Nanobody substitutions against a GST N-terminal domain

The surface this nanobody covers is made of the target's N-terminal tail, the ends of two helices with the loops that follow them, and an exposed stretch of strand. The target is a GST N-terminal domain-containing protein from Saprolegniaceae. Every structure and binding effect described here is a computed prediction, and none is an experimental finding.

Target sequence: MTFPTLKLTYFDMTGRAELVRLALHAGGIPFEDERLTREQFGAVKPTLPFKQVPTLTVDGVVMAQSHAMARYAGRLSGLYPTEALEAFRVDELLAASDDTLAKLMPSFREQDPAKPAHA

Starting nanobody: QVQLVETGGGLVQPGGSLRLSCAASGFTFSKSGMGWARQVPGKGLEWVSYIYRGGIAQYQDSVKGRFTISRDNAKSTVYLQMNSLKPEDTAVYYCATPKTYTSTSPESFSWGQGTQVTVSS

Co-folded model of the target and the binder:
């Protein structure tokens, strides 16, 4: 393939991957949506950059951090602004969504037995 | 209900140019990525170019600098300008758009019927 092959790896749930899925979809970016079981995650965890998911594999290179993935999707698709103030506004919204996710994730993680307690 | 109709193929000499068009309907064109793939006789389907919603484009290495993908959202049309054509570019060219974005396999795309491009002396 002559353009980036993208694989998003997470569990079969929304969680931290949903921001990345939405960013890829909004950009019109096809990707492989790999959804792991707990057993499968246990098998691959040692090989991951931060021993956790989500990850985005770009042409075979495993990249991490959902916020960075969403910004990458925006840049790849041409939806991320080049003007400094406009880019700052996008970064502000991403940071705000992190704050919301951080408040929800501990509670959601504790109530979802399918979601592994990994770091 | 998704329809993709390619036009602009034909016979051209090496070094010549063609412009392919793909008229799209049955979906929100301006929110979709669009692509061109080709099938060389006796070979599998290969991606040629893809244009994302925001207008950034990707190209197969063998066509970079010669081919340009573009889109006109007002006309729901994607184009492929092919310059400096070589005999190796001879193929059926297909327009495509994702049915879903969660797979990159050919089955996850809607395809047009194709248009023949023949580059020959």
């Amino acid at each position: 393939m002559t353009f980036p092959t993208l694989k998003l790896t997470y569990f079969d749930m929304t969680g931290r991957a949903e921001l990345v899925r939405l960013a890829l979809h909004a950009g019109g970016i096809p990707f492989e949506d790999e959804r792991l079981t707990r057993e499968q995650f246990g098998a691959v965890k040692p090989t991951l950059p931060f021993k956790q998911v989500p990850t985005l594999t770009v042409d075979g290179v495993v990249m991490a951090q959902s916020h960075a993935m969403a910004r990458y999707a925006g840049r790849l698709s041409g939806l991320y602004p080049t003007e400094a103030l406009e880019a700052f506004r996008v970064d502000e919204l991403l940071a705000a969504s992190d704050d919301t996710l951080a408040k929800l994730m501990p509670s959601f993680r504790e109530q979802d037995p399918a979601k592994p307690a990994h770091a | 209900q998704v329809q993709l109709v390619e036009t602009g193929g034909g016979l051209v000499q090496p070094g010549g140019s063609l412009r392919l068009s793909c008229a799209a309907s049955g979906f929100t064109f301006s929110k979709s990525g669009m692509g061109w793939a080709r099938q060389v006789p006796g070979k599998g389907l290969e991606w040629v170019s893809y244009i994302y919603r925001g207008g950034i484009a990707q190209y197969q290495d063998s066509v970079k600098g010669r081919f340009t993908i573009s889109r006109d959202n007002a006309k729901s049309t994607v184009y492929l300008q092919m310059n400096s054509l070589k005999p190796e570019d001879t193929a059926v060219y297909y327009c495509a758009t994702p049915k879903t974005y969660t797979s990159t396999s050919p089955e996850s795309f809607s395809w047009g019927q194709g248009t023949q491009v023949t580059v020959s002396s």

Residues are numbered sequentially along each chain, without an antibody numbering scheme. At the start, the binder's CDR2 lies against target Ala26 to Pro30 and Leu76 to Gly78, its CDR3 pairs with the backbone of target Phe31 and Asp33, and its framework Trp47 touches the tail. Each candidate makes substitutions in the incumbent, the best binder so far, and is compared with it.

1. Phenylalanine in place of Gly33 and arginine in place of Gln58 give a candidate that outperforms the starting design in silico. Gly33, in CDR1, only grazes target Gly28, whereas the new ring packs on target Pro30. In CDR2, Arg58 trades the glutamine's packing on target Phe3 and Pro4 for a salt bridge with target Asp59. These gains apparently outweigh the loss of binder Tyr50's contacts with target Gly28 and Pro30, and of Tyr101's with target His25. This candidate becomes the incumbent.

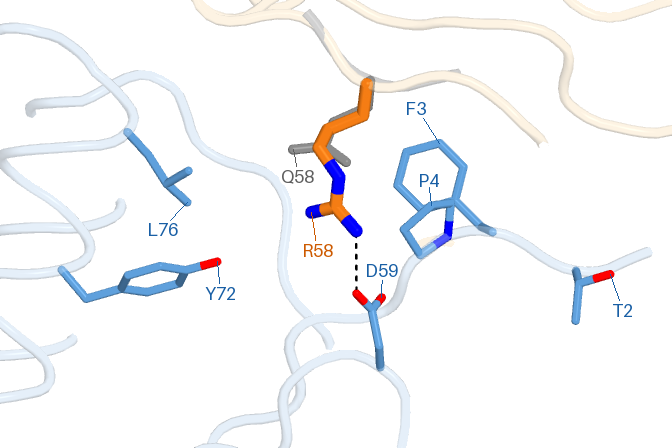
Arginine (orange) in place of Gln58 (gray), with target residues including Phe3, Pro4 and Asp59 in blue. Each close-up shows one of several predicted models, with close polar atoms joined by dashes; the text counts only contacts that most of the models share.

2. With histidine in place of Tyr52 and phenylalanine in place of Ser103, predicted affinity is far lower. In the incumbent, Tyr52 of CDR2 packs on target Ile29 and Leu76, and Ser103 of CDR3 pairs with the backbone of target Phe31. The candidate has no reliable pose, so explanations are tentative: histidine may cover the hydrophobic pair poorly, or phenylalanine may crowd the strand.

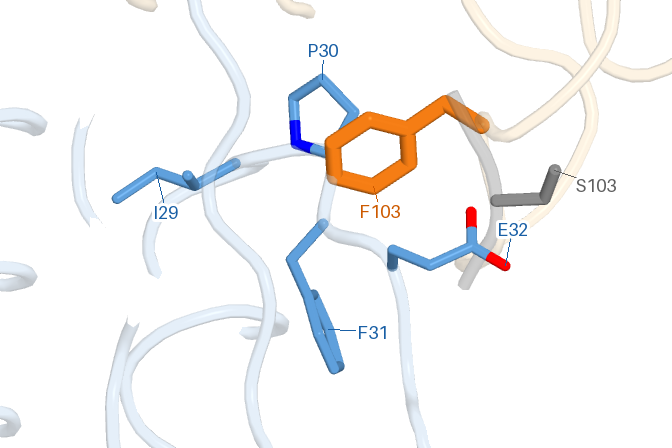
Phenylalanine in place of Ser103, overlaid on the incumbent's pose near target Pro30, Phe31 and Glu32.

3. Methionine in place of Phe33, leucine in place of Tyr52, lysine in place of Tyr101 and histidine in place of Phe109 are together predicted to be strongly deleterious. No dependable complex emerges. Phe109 has no stable contact to lose, but the other three rings, including CDR3's Tyr101, cover target Gly28 to Pro30 between them. Flexible side chains probably match that surface less well.

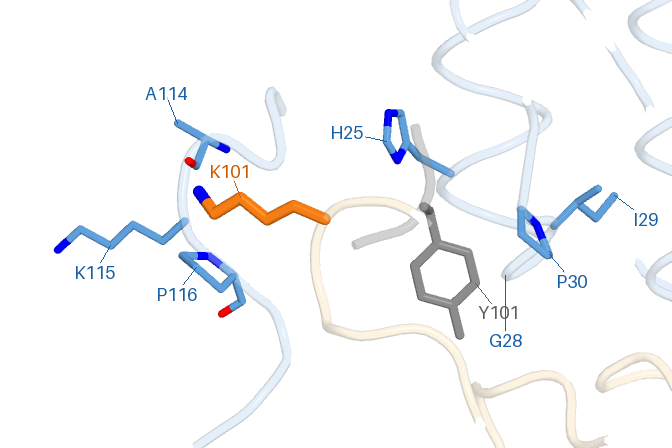
Lysine in place of Tyr101, overlaid on the incumbent's pose near target Gly28, Ile29 and Pro30.

4. Leucine in place of Lys99 and tryptophan in place of Thr102, both in CDR3, make a much poorer predicted binder whose placement is uncertain. Lys99 has no lasting target contact, while Thr102 packs on target Phe31 and Asp33 and hydrogen-bonds to the latter, backbone to backbone. A bulky indole could disturb that pairing, though an effect of Leu99 on the loop is also possible.

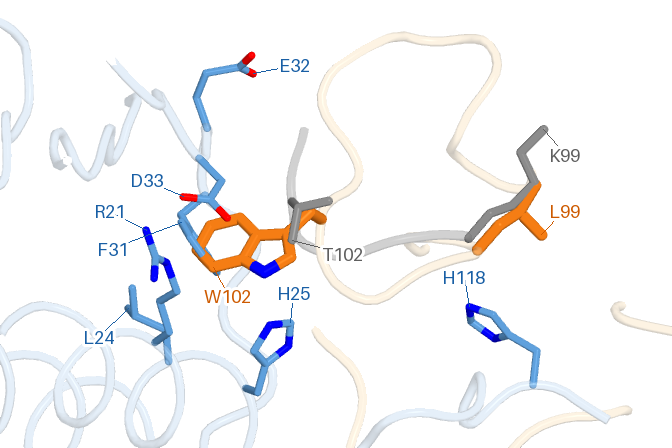
Tryptophan in place of Thr102 and leucine in place of Lys99, overlaid on the incumbent's pose near target Phe31 and Asp33.

5. For asparagine in place of Pro98, tryptophan in place of both Tyr101 and Thr102, and histidine in place of Thr104, the predicted effect is strongly negative. Pro98 and Thr104 pack on target Pro30 in the incumbent, and Thr104 also hydrogen-bonds to target Glu32. Three larger side chains along the strand may be too much bulk, but the pose is too uncertain to tell.

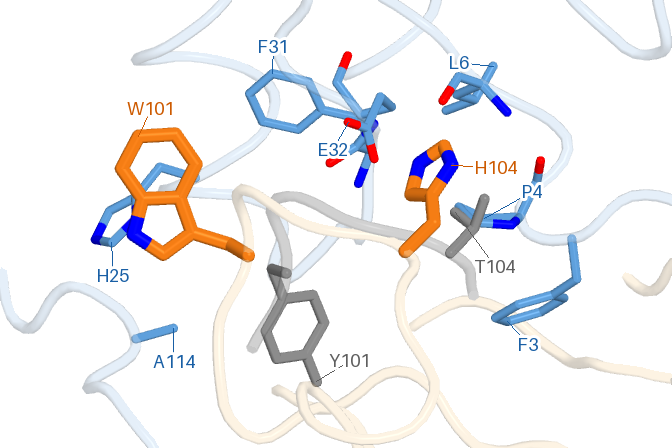
Histidine in place of Thr104 and tryptophan in place of Tyr101, with target His25, Phe31 and Glu32.

6. A candidate with glutamate in place of Arg58, histidine in place of Tyr101, threonine in place of Ser103 and isoleucine in place of Thr104 underperforms badly in silico. It finds no convincing pose. The charge reversal puts an acid where arginine pairs with target Asp59, which is plausibly repulsive, and the other substitutions alter three residues lining target Phe31.

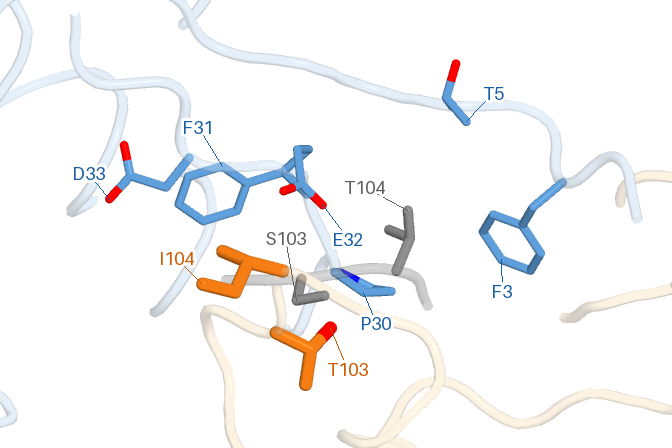
Isoleucine in place of Thr104 and threonine in place of Ser103, overlaid on the incumbent's pose near target Pro30 to Glu32.

7. Phenylalanine in place of Tyr50, leucine in place of Tyr52, glycine in place of Arg53 and leucine in place of Pro98 lower predicted affinity sharply, leaving the pose unresolved. In the incumbent, Tyr50 rests on target Phe3 and Pro4, while Arg53 hydrogen-bonds to the backbone of target Ala26 and packs on target Gly27 and Ser77. Glycine has no side chain for that job, one possible cause among several.

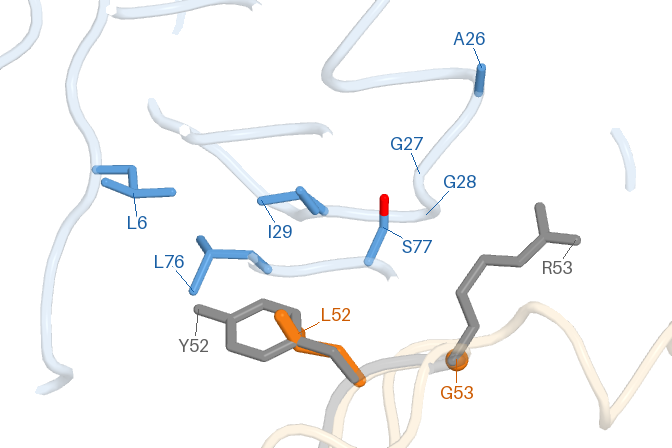
Glycine in place of Arg53 and leucine in place of Tyr52, overlaid on the incumbent's pose near target Ala26, Ile29 and Leu76.

8. Alanine in place of Gly26, aspartate in place of Gly54, leucine in place of Tyr101 and glycine in place of Thr102 yield a far poorer predicted binder. Binder Gly26 makes no steady contact, but Gly54 in CDR2 shares a backbone hydrogen bond with target Ser77, an approach that a side chain might obstruct. Glycine at 102 could also loosen CDR3. No trustworthy pose is available to check either idea.

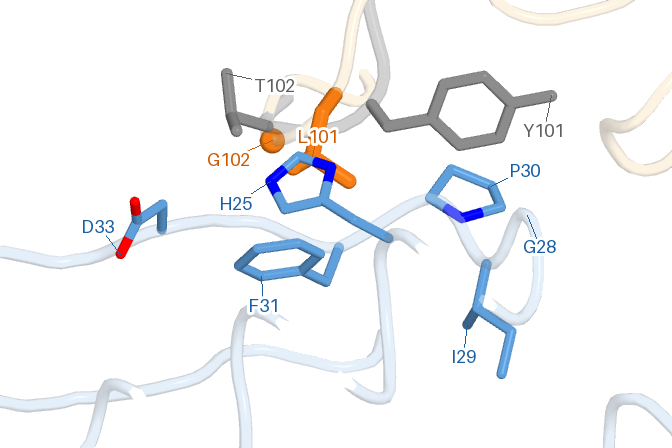
Leucine in place of Tyr101 and glycine in place of Thr102, overlaid on the incumbent's pose near target Ile29, Phe31 and Asp33.

9. The predicted effect of leucine in place of Tyr52, isoleucine in place of Thr102 and methionine in place of Ser103 is heavily negative, with no settled binding mode. The ring on target Ile29 and Leu76 is gone, and two small hydroxyl residues beside the strand become hydrophobic. That may be a poor fit next to acidic target Glu32 and Asp33.

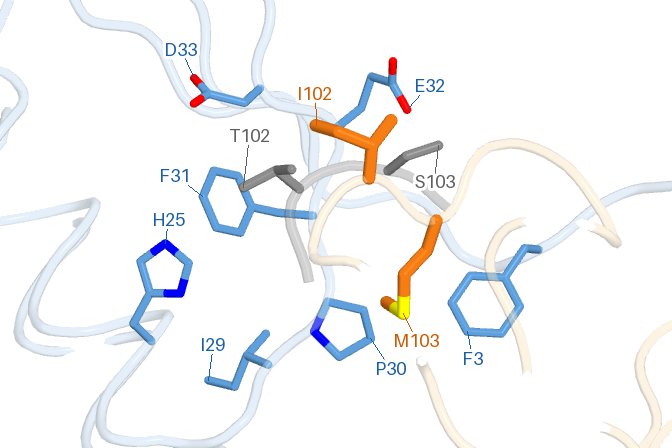
Isoleucine in place of Thr102 and methionine in place of Ser103, overlaid on the incumbent's pose near target Phe31 to Asp33.

10. Proline in place of Tyr50, phenylalanine in place of Tyr52, serine in place of Thr100 and arginine in place of Tyr101 are predicted to be highly deleterious. The complex is poorly defined. Thr100 has no steady contact, but all three tyrosines pack on the target. Proline could distort the binder's strand, and arginine offers target Ile29 and Pro30 a charge where they had a ring.

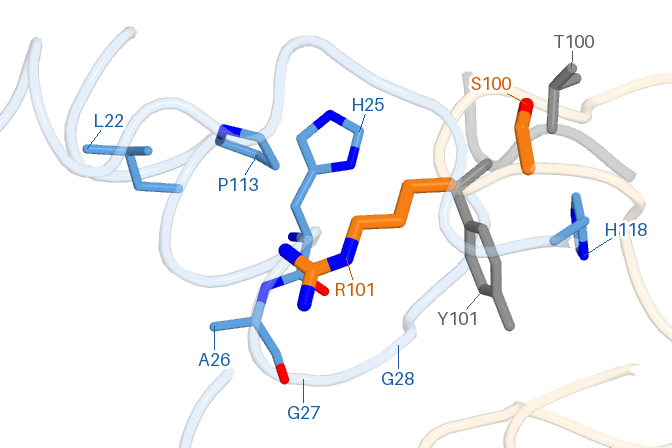
Arginine in place of Tyr101 and serine in place of Thr100, overlaid on the incumbent's pose near target His25 to Gly28.

11. With glutamine in place of Arg53, threonine in place of Gly54 and valine in place of Phe109, the candidate underperforms by a wide margin in silico. Its pose is unreliable. Since Phe109 makes no stable contact, suspicion falls on the CDR2 turn: glutamine may not reach the backbone of target Ala26, and branched threonine may crowd target Ser77.

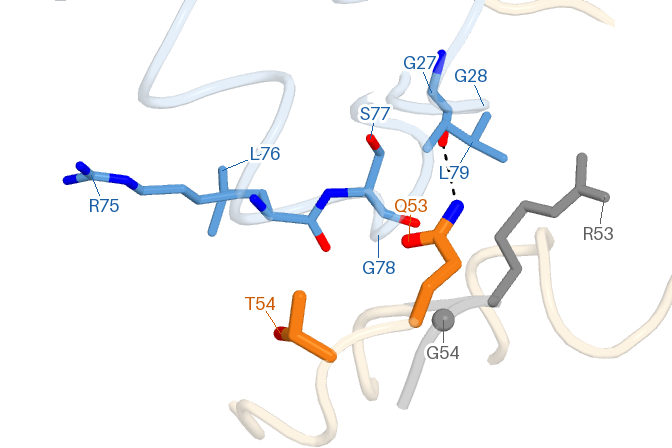
Glutamine in place of Arg53 and threonine in place of Gly54, with target Gly27, Leu76 and Ser77.

12. Predicted affinity is much lower with histidine in place of Pro98, alanine in place of Tyr101, methionine in place of Thr102 and valine in place of Thr104. All four original residues touch the target between Gly28 and Asp33. Alanine gives up most of the tyrosine's packing surface, a likely cost, although no credible pose confirms it.

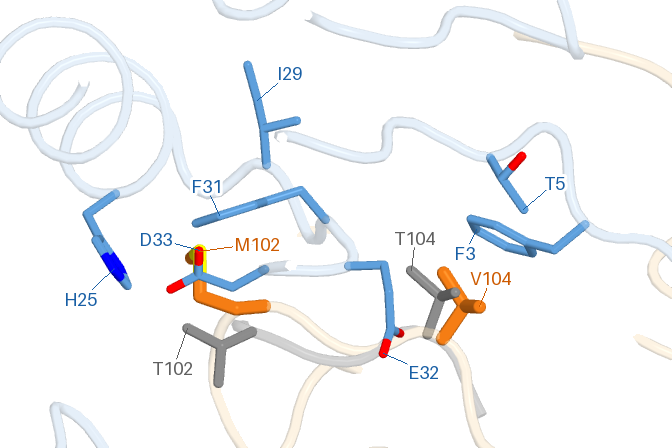
Valine in place of Thr104 and methionine in place of Thr102, overlaid on the incumbent's pose near target Phe31 to Asp33.

13. Valine in place of Phe33, tryptophan in place of Tyr52, isoleucine in place of Thr100 and leucine in place of Tyr101 produce a much poorer predicted binder, without a dependable pose. Two rings on target Pro30 give way to smaller aliphatic groups, and the ring between target Ile29 and Leu76 grows. Shape may therefore matter here as well as hydrophobicity.

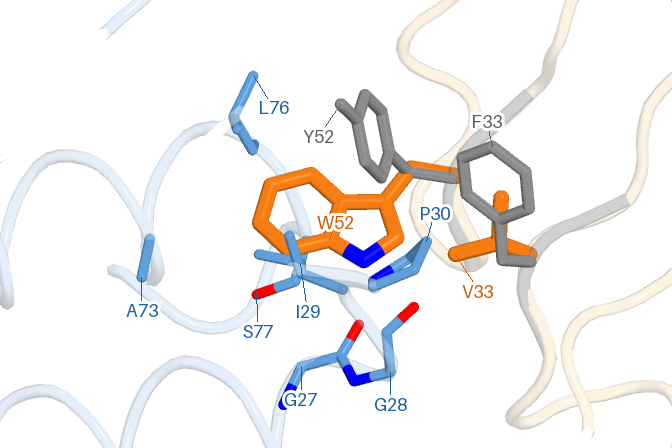
Tryptophan in place of Tyr52 and valine in place of Phe33, overlaid on the incumbent's pose near target Ile29, Pro30 and Leu76.

14. Asparagine in place of Ser103, proline in place of Thr104 and tyrosine in place of Phe109 are together predicted to be beneficial. Asn103 keeps the backbone pairing with target Phe31 and adds packing on target Asp33 and a hydrogen bond to its backbone, which suits an amide. Pro104 gives up the threonine's packing and its hydrogen bond to target Glu32, but may stiffen the loop. Tyr109 gains contact with target Thr2 and Phe3. Binder Ala96 also reaches target Phe3, and Trp47 exchanges target Met1 for Pro4, while Pro98 leaves target Pro30. All three substitutions enter the incumbent.

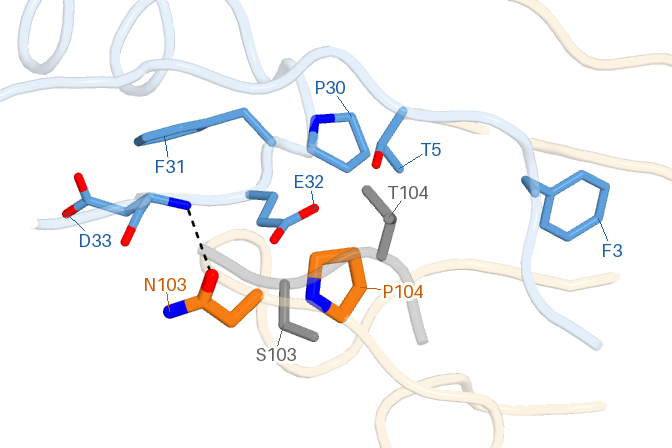
Proline in place of Thr104 and asparagine in place of Ser103, with target Pro30 to Asp33.

15. Tryptophan in place of Gly35, asparagine in place of Arg53 and aspartate in place of Tyr109 have a strongly negative predicted effect, and the pose becomes uncertain. Binder Gly35 just brushes target Phe3 and Tyr109 packs on it, so an indole could fill that ring's space while aspartate puts a charge beside it. Asparagine may be too short to bond to target Ala26.

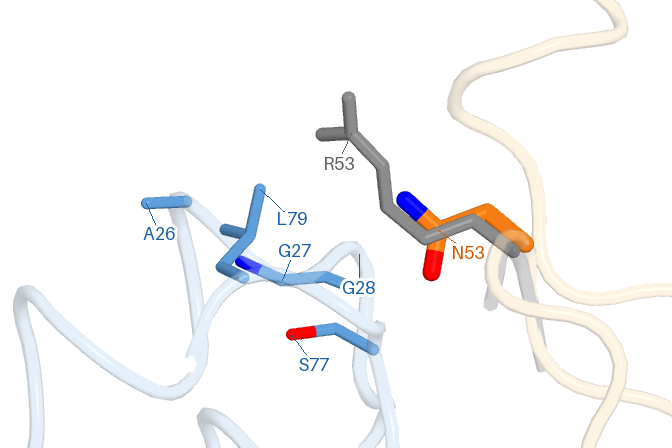
Asparagine in place of Arg53, overlaid on the incumbent's pose near target Ala26, Gly27 and Ser77.

16. Restoring glycine in place of Phe33, serine in place of Asn103 and phenylalanine in place of Tyr109 makes predicted affinity far lower. The pose shifts. Gly33 loses the ring's packing on target Phe3 and Pro30, Ser103 loses the hydrogen bonds to target Phe31 and Asp33, and Phe109 moves from target Thr2 and Phe3 to Pro4 and Pro30. Binder Ala96 and Thr102 also lose packing, and new CDR2 contacts apparently fail to compensate. The three restored residues seem to matter as a set, with their shares unknown.

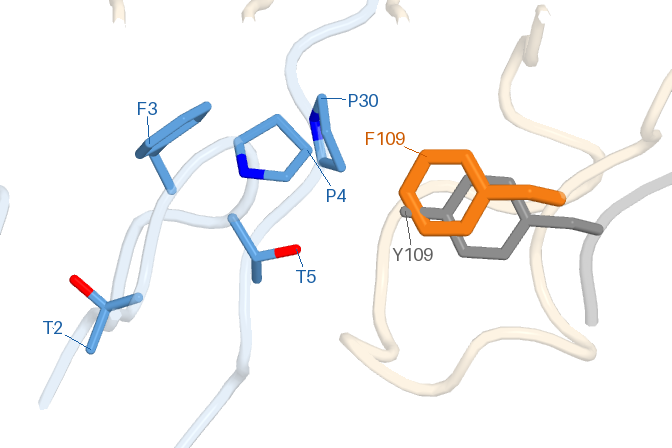
Phenylalanine in place of Tyr109, with target Thr2, Phe3, Pro4 and Pro30.

17. A candidate with glutamine in place of Phe33 and aspartate in place of Asn103 greatly underperforms in silico. Gln33 only skims target Gly28 and Pro30, and Asp103 keeps none of the asparagine's contacts. Aspartate has nearly the same shape, but lacks the side-chain hydrogen-bond donor and may be repelled by target Glu32 and Asp33. Binder Pro98 and Pro104 gain packing on target Pro30 and Thr5 respectively, seemingly too little to make up the loss.

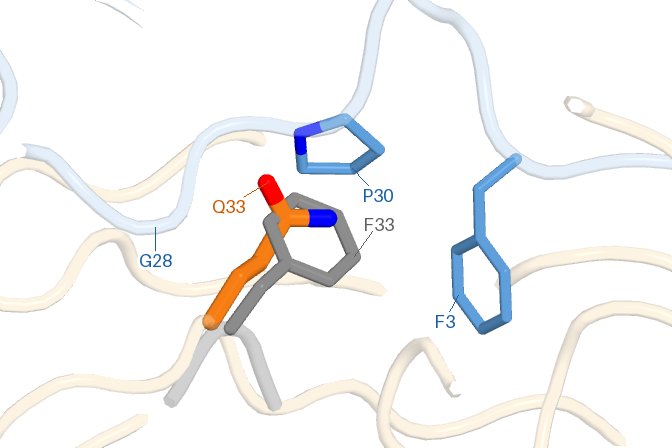
Glutamine in place of Phe33, with target Phe3, Gly28 and Pro30.

18. Histidine in place of Ser30, leucine in place of Lys31, histidine in place of Tyr50 and tyrosine in place of Ile56 make a better predicted binder. In CDR1, position 30 stays out of steady contact, while Leu31 packs on target Gln111 and Pro113 where lysine only grazed target Gly28. His50 retains the packing on target Phe3 and Pro4, and Tyr56 that on target Leu76. Leucine's new nonpolar contact is the most visible gain, although its effect is not isolated. This candidate becomes the incumbent.

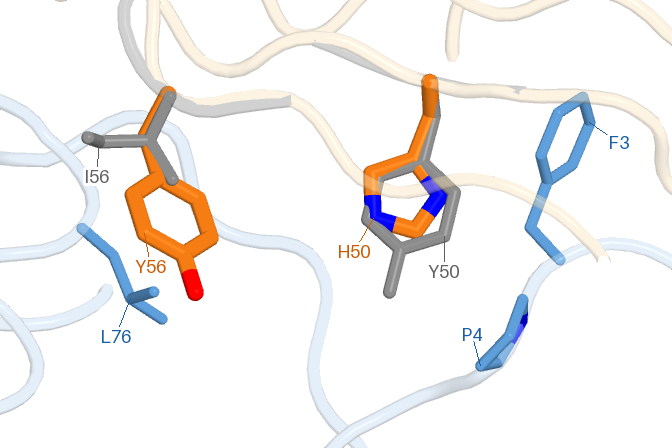
Histidine in place of Tyr50 and tyrosine in place of Ile56, with the previous binder overlaid on the new pose near target Phe3, Pro4 and Leu76.

19. With glycine in place of Phe33, phenylalanine in place of Arg58 and threonine in place of Pro104, the predicted effect is severely negative and no reliable pose remains. The candidate lacks both the ring that packs on target Phe3 and Pro30 and the charge that pairs with target Asp59. Pro104 touches the target only lightly, so any cost there may come through loop shape.

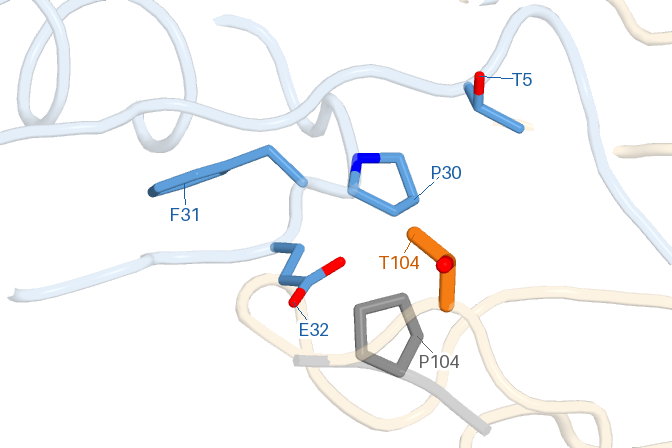
Threonine in place of Pro104, with target Thr5, Pro30, Phe31 and Glu32.

Candidate 18 is the best overall, carrying the substitutions of candidates 1 and 14 along with its own. It far outperforms the starting design in silico, and its interface is predicted with confidence.

Final nanobody: QVQLVETGGGLVQPGGSLRLSCAASGFTFHLSFMGWARQVPGKGLEWVSHIYRGGYARYQDSVKGRFTISRDNAKSTVYLQMNSLKPEDTAVYYCATPKTYTNPSPESYSWGQGTQVTVSS

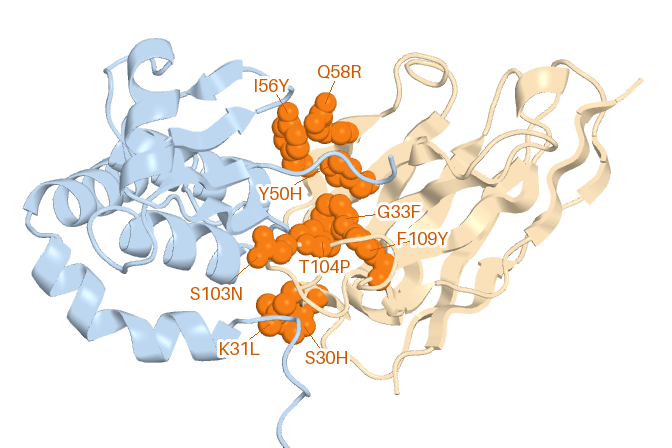
The final complex, with the target in pale blue, the binder in pale orange and side chains that differ from the start as orange spheres.

Every candidate combines substitutions, so preferences at single positions are inferences. The predictions favor aromatic cover for target Phe3 and the Gly28 to Pro30 loop, supplied by binder Phe33, Tyr101 and Tyr109, with framework Trp47 and Trp111 also around target Phe3. Both tyrosine and histidine fit at binder position 50. In CDR2, they favor Tyr52 on target Ile29 and Leu76, a long hydrogen-bond donor at 53 for target Ala26, glycine at 54 against target Ser77, and a positive charge at 58 for target Asp59. Isoleucine or tyrosine at 56 can cover target Leu76.

Along the target strand, the predictions favor compact, uncharged polar residues, Thr102 and Asn103, with backbone pairing to target Phe31 preserved and Pro104 following. A nonpolar side chain at binder position 31 extends the interface to target Gln111 and Pro113. They disfavor acids at binder positions 58, 103 and 109, bulky or hydrophobic residues at 102 and 103, side chains at 35 and 54, and replacing Phe33, Tyr52, Arg53 or Tyr101.